# Substitutions in a minibinder against a Kribbella COG4315 lipoprotein

Target, a COG4315 family predicted lipoprotein from Kribbella (possibly a single domain): MPPTEAPGTTPPGDDGTERAVVVKGGTTKLGPTAVDAEGFTLYLSTLDGTDPPVSVCNTKTCLSAWKPVYVRDGAPVAGAGVEQSKLGTVVRRDKDVQATLGGWPLYRFAKDQKPGDVLGEGLKGTWHAISPEGKKAVASTP

Starting minibinder, 69 residues: GEEEEEAEEQVEMLIDLFQALAEENDGGPSFVIEKIRRKMKKSLSPRTYARAYRRFLRFVKEYAKKKAQ

A model of the two together, with the target as the first chain:
């Protein structure tokens, strides 16, 4: 029995470990902005509930534009610039679990093409990029 | 038009919020109604607010009748 148990093959991936959702601080033209692991802007809807968290973006139309930040395993993980204590989850109507920041359910905007895009900001008067502190990201106002 | 569809969608979302909070909130319907009203006023344009609130209150009235059955 030749031992090939020390194969040059890389170990099987830690495939379970990439399921963690990361929320970290970034910067856009709006100032400090929470982003996902890939650097894409995260958003809130002012129509969602926050105390307790409630996500009300549930129609096909809404979900085609606004992609919930789903938590598939464990809890969301704070990266640099975000406090872990401000991260949480909400169970959606369809029983999927969505990450929250400052009590706000988190979304990506489907038409953002690259890190730093904020194409969803201000849409319908209710969609806004979220700050790393869990509030609306505020463009500088003199 | 698109503004009318947008306003209708926003009212539906606020109705969904009301239902979720009313089922979990011990403060009773009036507390939840006021919370939704404040959210409407802060979130909706002035021209959609009054219509949206009237439709919302009509829903709440029907919701209360169904709960009494």
């Amino acid at each position: 029995m030749p031992p090939t148990e020390a194969p040059g093959t890389t170990p099987p991936g830690d495939d379970g470990t990439e399921r963690a959702v990361v929320v970290k601080g970034g910067t856009t033209k709006l100032g400090p902005t929470a982003v996902d692991a890939e650097g894409f802007t995260l958003y809130l809807s002012t129509l969602d509930g926050t105390d307790p968290p409630v996500s009300v973006c549930n129609t096909k139309t809404c979900l085609s534009a606004w992609k919930p930040v789903y938590v598939r395993d464990g809890a969301p993980v704070a990266g640099a610039g975000v406090e872990q204590s401000k991260l949480g989850t909400v169970v959606r109507r369809d029983k999927d679990v969505q990450a929250t920041l400052g009590g706000w359910p988190l979304y990506r905007f489907a038409k953002d093409q690259k890190p730093g895009d904020v194409l969803g900001e201000g849409l319908k008067g209710t969609w806004h990029a979220i700050s790393p502190e869990g509030k609306k990201a505020v463009a500088s106002t003199p | 038009g698109e503004e009318e569809e947008e306003a209708e969608e926003q009212v539906e979302m606020l109705i969904d919020l009301f239902q979720a909070l009313a089922e979990e909130n011990d403060g009773g319907p009036s507390f939840v109604i006021e919370k939704i009203r404040r959210k409407m006023k802060k979130s909706l344009s002035p021209r959609t607010y009054a219509r949206a609130y009237r439709r919302f209150l009509r829903f709440v009235k029907e919701y209360a009748k169904k709960k009494a059955q």

The site is mostly loops. It includes the target's nonpolar Leu47, Pro52, Val54 and Val56, its positively charged Arg93 and Lys124, and Cys62 in a helix. The binder faces it with helices 1 and 2. All structures and binding effects here are predicted by computation, and none is measured.

Each trial modifies the current lead, initially the starting design, and is compared with it.

## D16Y/A20F

What do aromatic side chains do at positions 16 and 20 of binder helix 1? D16Y/A20F is predicted to improve binding and becomes the current lead. Asp16 lies against the target's Val56 and forms a salt bridge with Arg93, whereas Tyr16 packs against both. Phe20, like Ala20, touches the target's Val54. Added nonpolar surface may outweigh the lost charge pair, though this trial cannot apportion the credit.

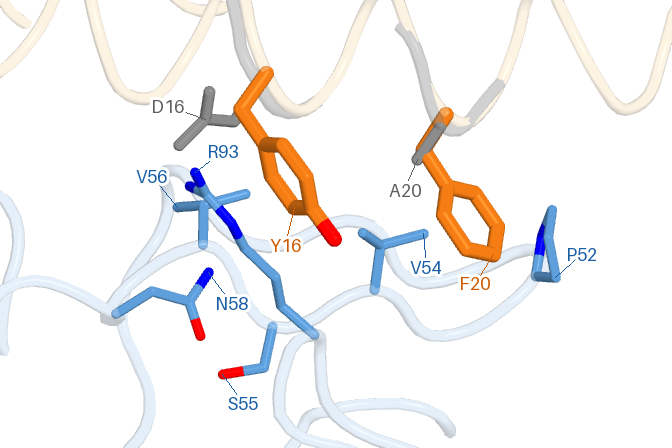
D16Y/A20F near target Val54, Val56 and Arg93, with old side chains gray, new ones orange and target residues blue. Throughout, dashed lines are the polar contacts of just the one model drawn; the discussion ignores those that don't recur across predictions.

## Q10K

How does a positive charge fare at position 10 of helix 1? Q10K is computed to be favorable and is carried forward. Both glutamine and lysine lie against the target's Leu47 and hydrogen-bond to its Lys124 backbone, while binder Lys39 loses its Leu47 contact. Lysine's charged tip may make a better hydrogen bond, but the contacts alone do not explain the gain.

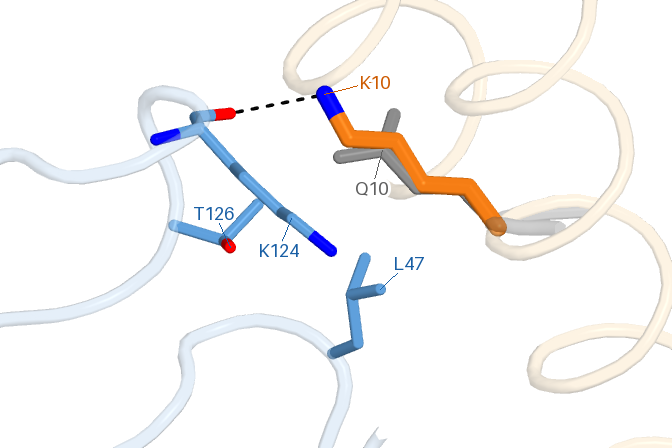
Q10K beside target Leu47, Lys124 and Thr126.

## K10I

What about a branched hydrocarbon at the same position? K10I is predicted to impair binding severely, so Lys10 stays. The variant has no reliably modelled placement on the target. Isoleucine cannot reproduce lysine's hydrogen bond to the target's Lys124 backbone, a plausible reason.

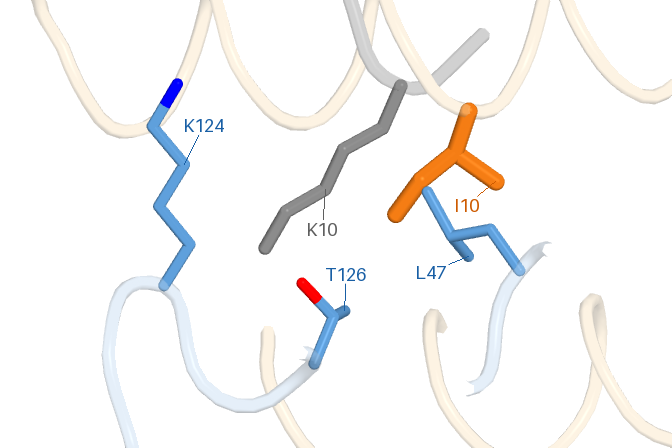
K10I overlaid on the earlier pose, with target Leu47, Lys124 and Thr126.

## F20A

What happens when position 20 returns to alanine? F20A leaves predicted binding about the same, and the current lead keeps Phe20. Either side chain reaches the target's Val54, and binder Lys39 regains its Leu47 contact. With the ring apparently dispensable, Tyr16 is the likely source of the first trial's gain.

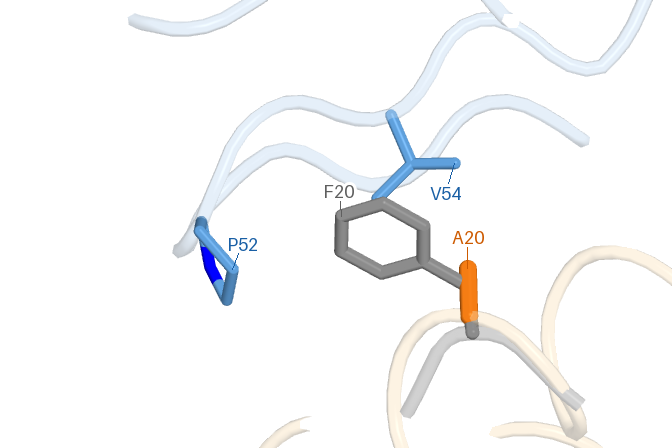
F20A beside target Pro52 and Val54.

## M13Q/K66R

What follows from glutamine in helix 1 together with arginine in helix 3? M13Q/K66R is computed to be roughly neutral and is not adopted. Met13 nestles against the target's Leu47, Val56 and Cys62, while Gln13 retains only Val56. Position 66 has no lasting target contact with either side chain.

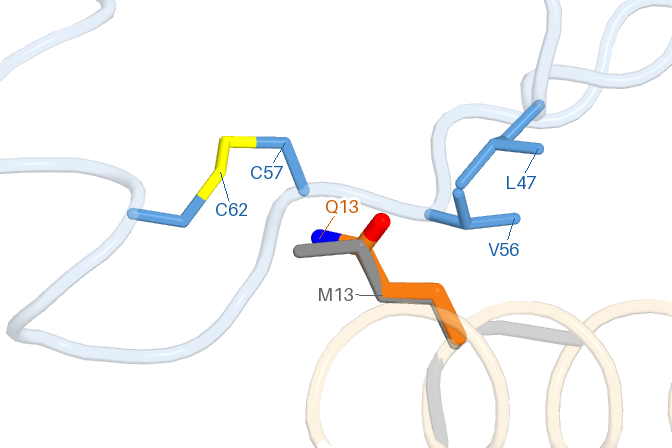
M13Q near target Leu47, Val56 and Cys62.

## Y16W/K39A

How does the binder respond to a larger ring at 16 and a shorter side chain at 39? Y16W/K39A is computed to be strongly unfavorable and is discarded. No dependable bound arrangement emerges. Tryptophan may be too bulky for Tyr16's place against the target's Val56 and Arg93. Alanine, in helix 2, cannot make Lys39's hydrogen bonds to the target's Thr46 and Asp48 backbone. Either substitution, or both, could be responsible.

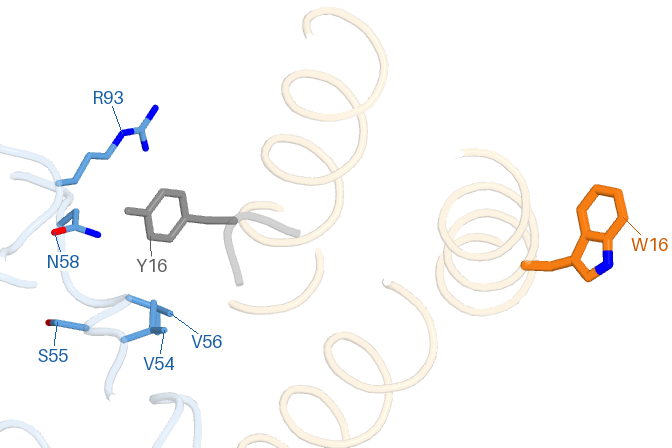
Y16W overlaid on the earlier pose, with target Val54, Val56 and Arg93.

## M13Q

What does glutamine at 13 do alone? Predicted binding hardly changes with M13Q, and Met13 stays. Gln13 keeps methionine's contacts with the target's Leu47 and Val56 but not Cys62, and binder Lys39 picks up Leu47. Glutamine is also long and flexible, which may let it cover enough of the same surface.

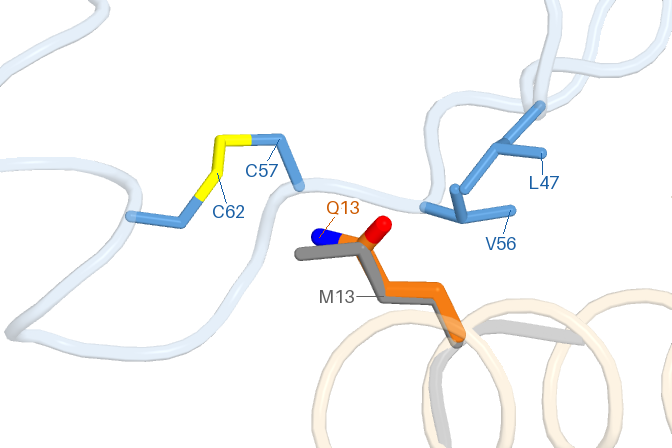
M13Q with target Leu47, Val56, Cys57 and Cys62.

## E23D

Does shortening an acidic side chain in helix 1 matter? E23D is computed to be essentially neutral and is not kept. Neither Glu23 nor Asp23 steadily engages the target, and the charge is preserved.

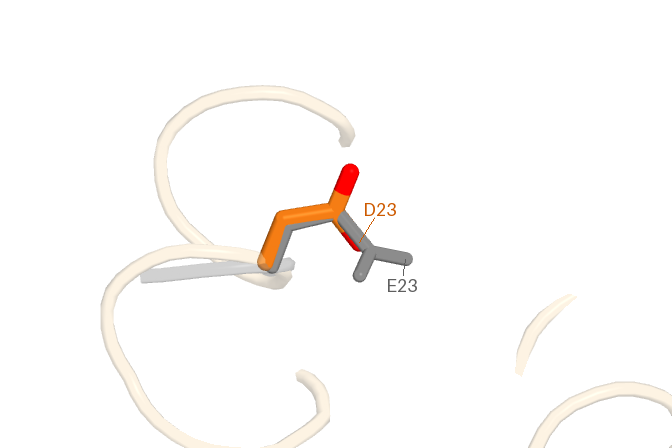
E23D, with no target residue close enough to draw.

## M13Q/K35R

How does glutamine at 13 combine with arginine in helix 2? M13Q/K35R has little predicted effect on binding, so the current lead stands. Of Met13's target partners, Gln13 holds only Val56. Lys35, which hydrogen-bonds to the target's Asp51 backbone in the starting design, only grazes that residue in the current lead, as does Arg35. So marginal a contact probably gives the exchange little influence.

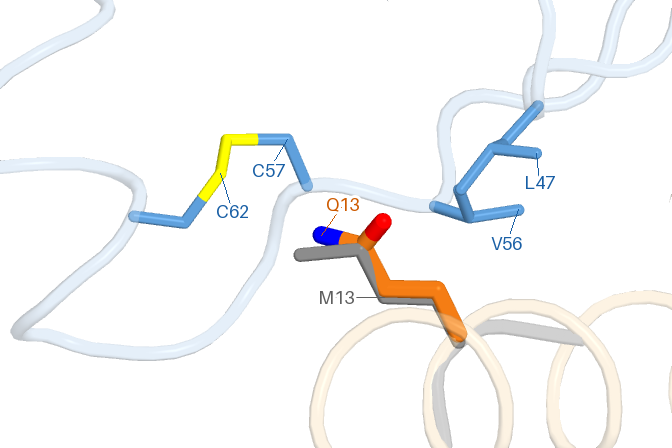
M13Q close to target Leu47, Val56 and Cys62.

## S43D

What does a negative charge do at position 43 of helix 2? S43D is predicted to impair binding and is dropped. In the current lead, Ser43 just brushes the target's Leu47 and Thr126. Asp43 presses against both and hydrogen-bonds to Thr46. The extra contact does not explain the decline, but stripping water from a carboxylate beside leucine may cost more than the bond repays.

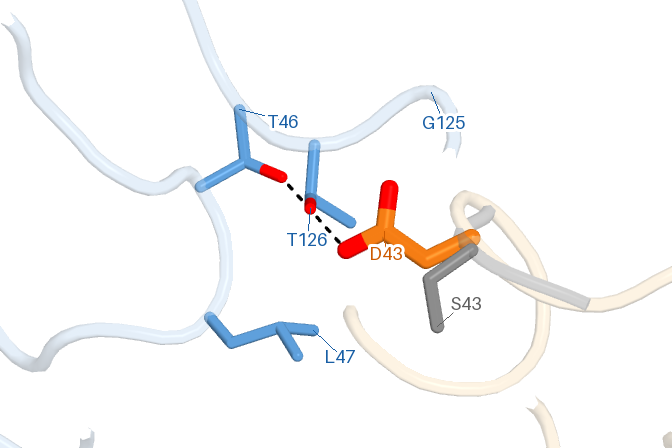
S43D beside target Thr46, Leu47 and Thr126.

## E6L/L14A

What if helix 1 gains a leucine at 6 and loses one at 14? E6L/L14A is computed to be highly unfavorable, and the current lead is retained. Glu6 normally rests against the target's Lys124 and Leu14 against its Leu47, but the variant's position on the target is uncertain. Losing an acid near lysine could matter, as could shrinking a nonpolar contact; their effects are not separated here.

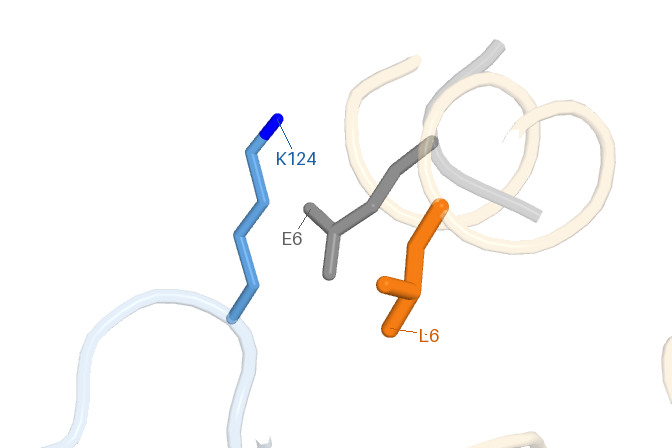
E6L overlaid on the earlier pose, with target Lys124.

## L14I

How does leucine's isomer fare at position 14? L14I is predicted to impair binding greatly, so Leu14 remains. Ile14 still meets the target's Leu47. Binder Lys39 also gains that contact, and Lys35 hydrogen-bonds to the target's Asp51 backbone, so the contacts do not account for the loss. Isoleucine branches closer to the backbone, which may suit the helix or the local fit less well.

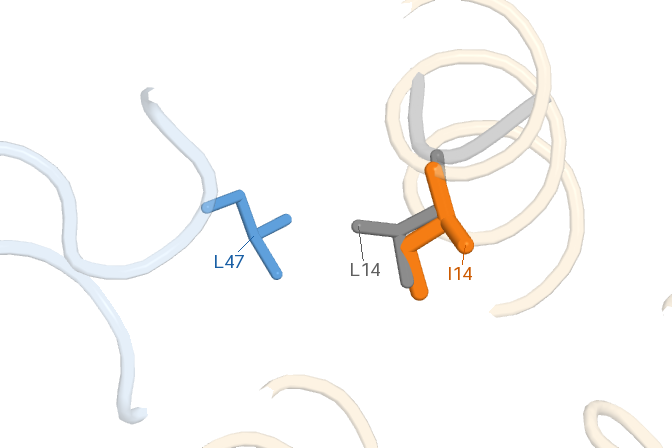
L14I beside target Leu47.

## M13V/L14K

What comes of valine and lysine at neighboring positions in helix 1? M13V/L14K is computed to be very unfavorable and is set aside. No trustworthy complex is predicted. Valine lacks Met13's reach toward the target's Leu47, Val56 and Cys62, and lysine brings a charge where Leu14 meets Leu47. Leu14's sensitivity makes L14K a suspect, but valine is not tested alone.

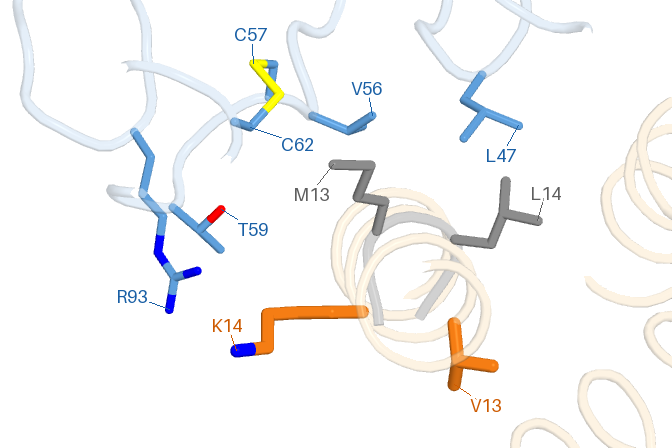
M13V/L14K overlaid on the earlier pose, with target Leu47, Val56 and Cys62.

## E9K

What does reversing the charge at position 9 of helix 1 do? Predicted binding is sharply impaired by E9K, and Glu9 stays. Glu9 forms a salt bridge with the target's Lys124, whereas the variant cannot be placed with confidence. The substitution probably turns attraction into repulsion.

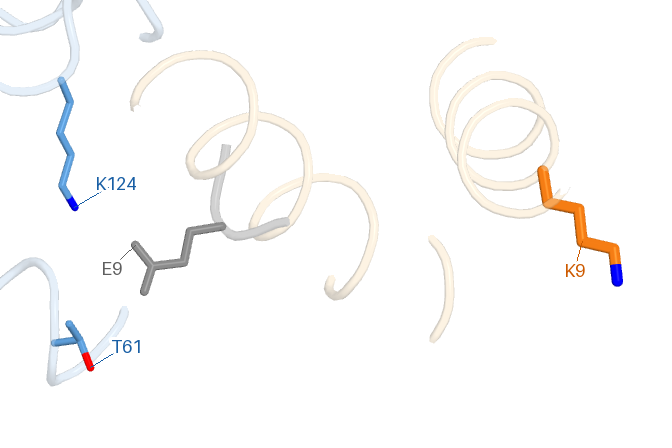
E9K overlaid on the earlier pose, with target Thr61 and Lys124.

## T48S

Does removing a methyl group in helix 3 make a difference? T48S leaves predicted binding virtually unchanged and is not carried forward. The binder's Thr48 has no persistent contact with the target, and neither does Ser48.

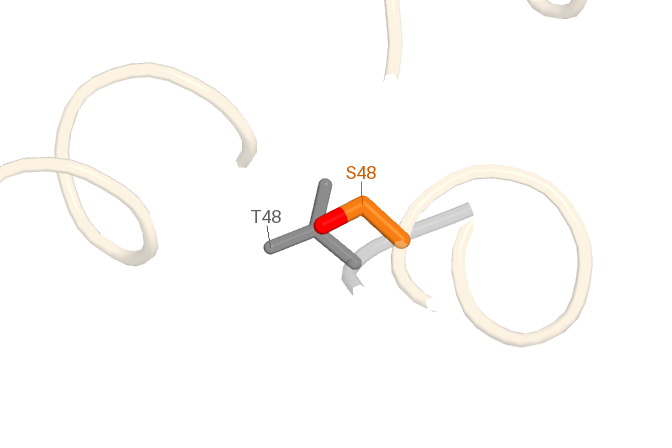
T48S, with no target residue within drawing range.

## K10F

How does an aromatic ring behave at position 10? K10F is computed to be strongly unfavorable, leaving Lys10 in place. Phe10 only skims the target's Leu47 and lacks lysine's hydrogen bond to the Lys124 backbone. The binder shifts: Glu6 leaves Lys124, Met13 leaves Cys62, and Glu9 trades its Lys124 salt bridge for contact with the target's Thr61 and a hydrogen bond to Thr59. Together with K10I, this suggests that a hydrogen-bond donor here helps fix the binder's position.

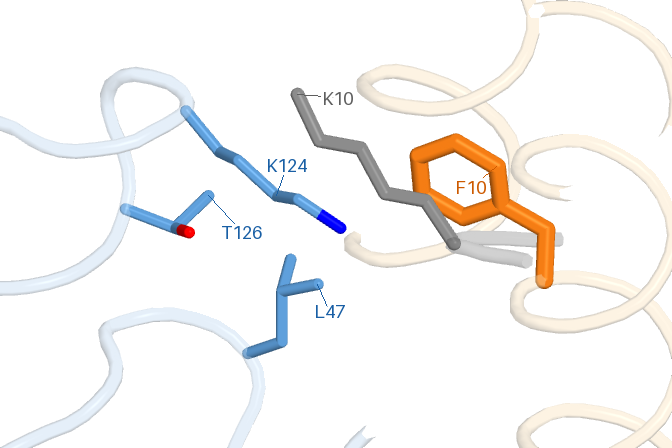
K10F near target Leu47, Lys124 and Thr126.

## V11L/I15M

What about exchanging nonpolar side chains at 11 and 15 in helix 1? V11L/I15M is computed to be about neutral and is not adopted. Neither position consistently touches the target before or after, although binder Lys39 gains contact with the target's Leu47.

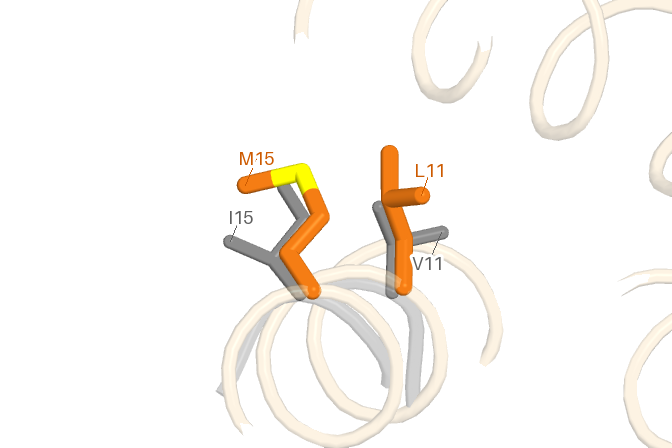
V11L/I15M, with no target residue near enough to show.

## What the target wants from a binder

The best design overall carries Q10K/D16Y/A20F. It is predicted to bind far better than the starting design, with a confidently modelled interface.

Its sequence: GEEEEEAEEKVEMLIYLFQFLAEENDGGPSFVIEKIRRKMKKSLSPRTYARAYRRFLRFVKEYAKKKAQ

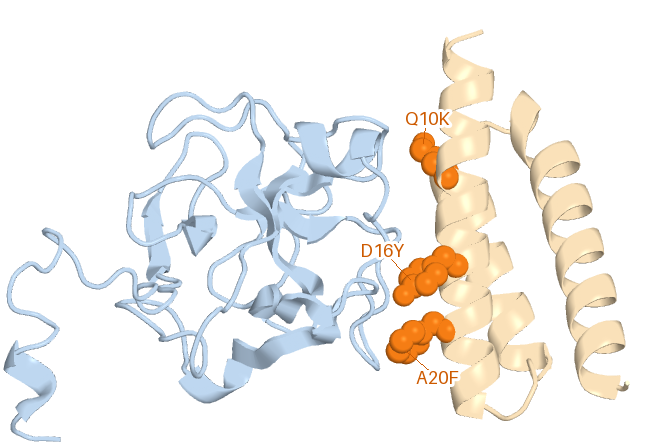
The final complex, with the target pale blue, the binder pale orange and side chains that differ from the start as orange spheres.

The predictions favor a binder whose helix 1 pairs polar contacts at the target's Lys124 with packing across Leu47, Val54 and Val56. They favor an acid at binder position 9 for the salt bridge, and a long hydrogen-bond donor at 10, with lysine ahead of glutamine. Leucine is preferred at 14, and tyrosine at 16 against the target's Val56 and Arg93. Position 13 accepts flexible methionine or glutamine, and 20 accepts alanine or phenylalanine.

The binder's Glu6 touches Lys124, and its Lys39 bonds to the Thr46 and Asp48 backbone, though neither is substituted alone. Binder Leu17 covers the target's Gly49, Val54 and Val56, and Leu21 meets Pro52; both are untested. Conservative substitutions away from the interface have little computed effect.

The predictions argue against lysine at binder position 9, isoleucine or phenylalanine at 10, isoleucine at 14 and aspartate at 43, as well as the pairs Y16W/K39A, E6L/L14A and M13V/L14K.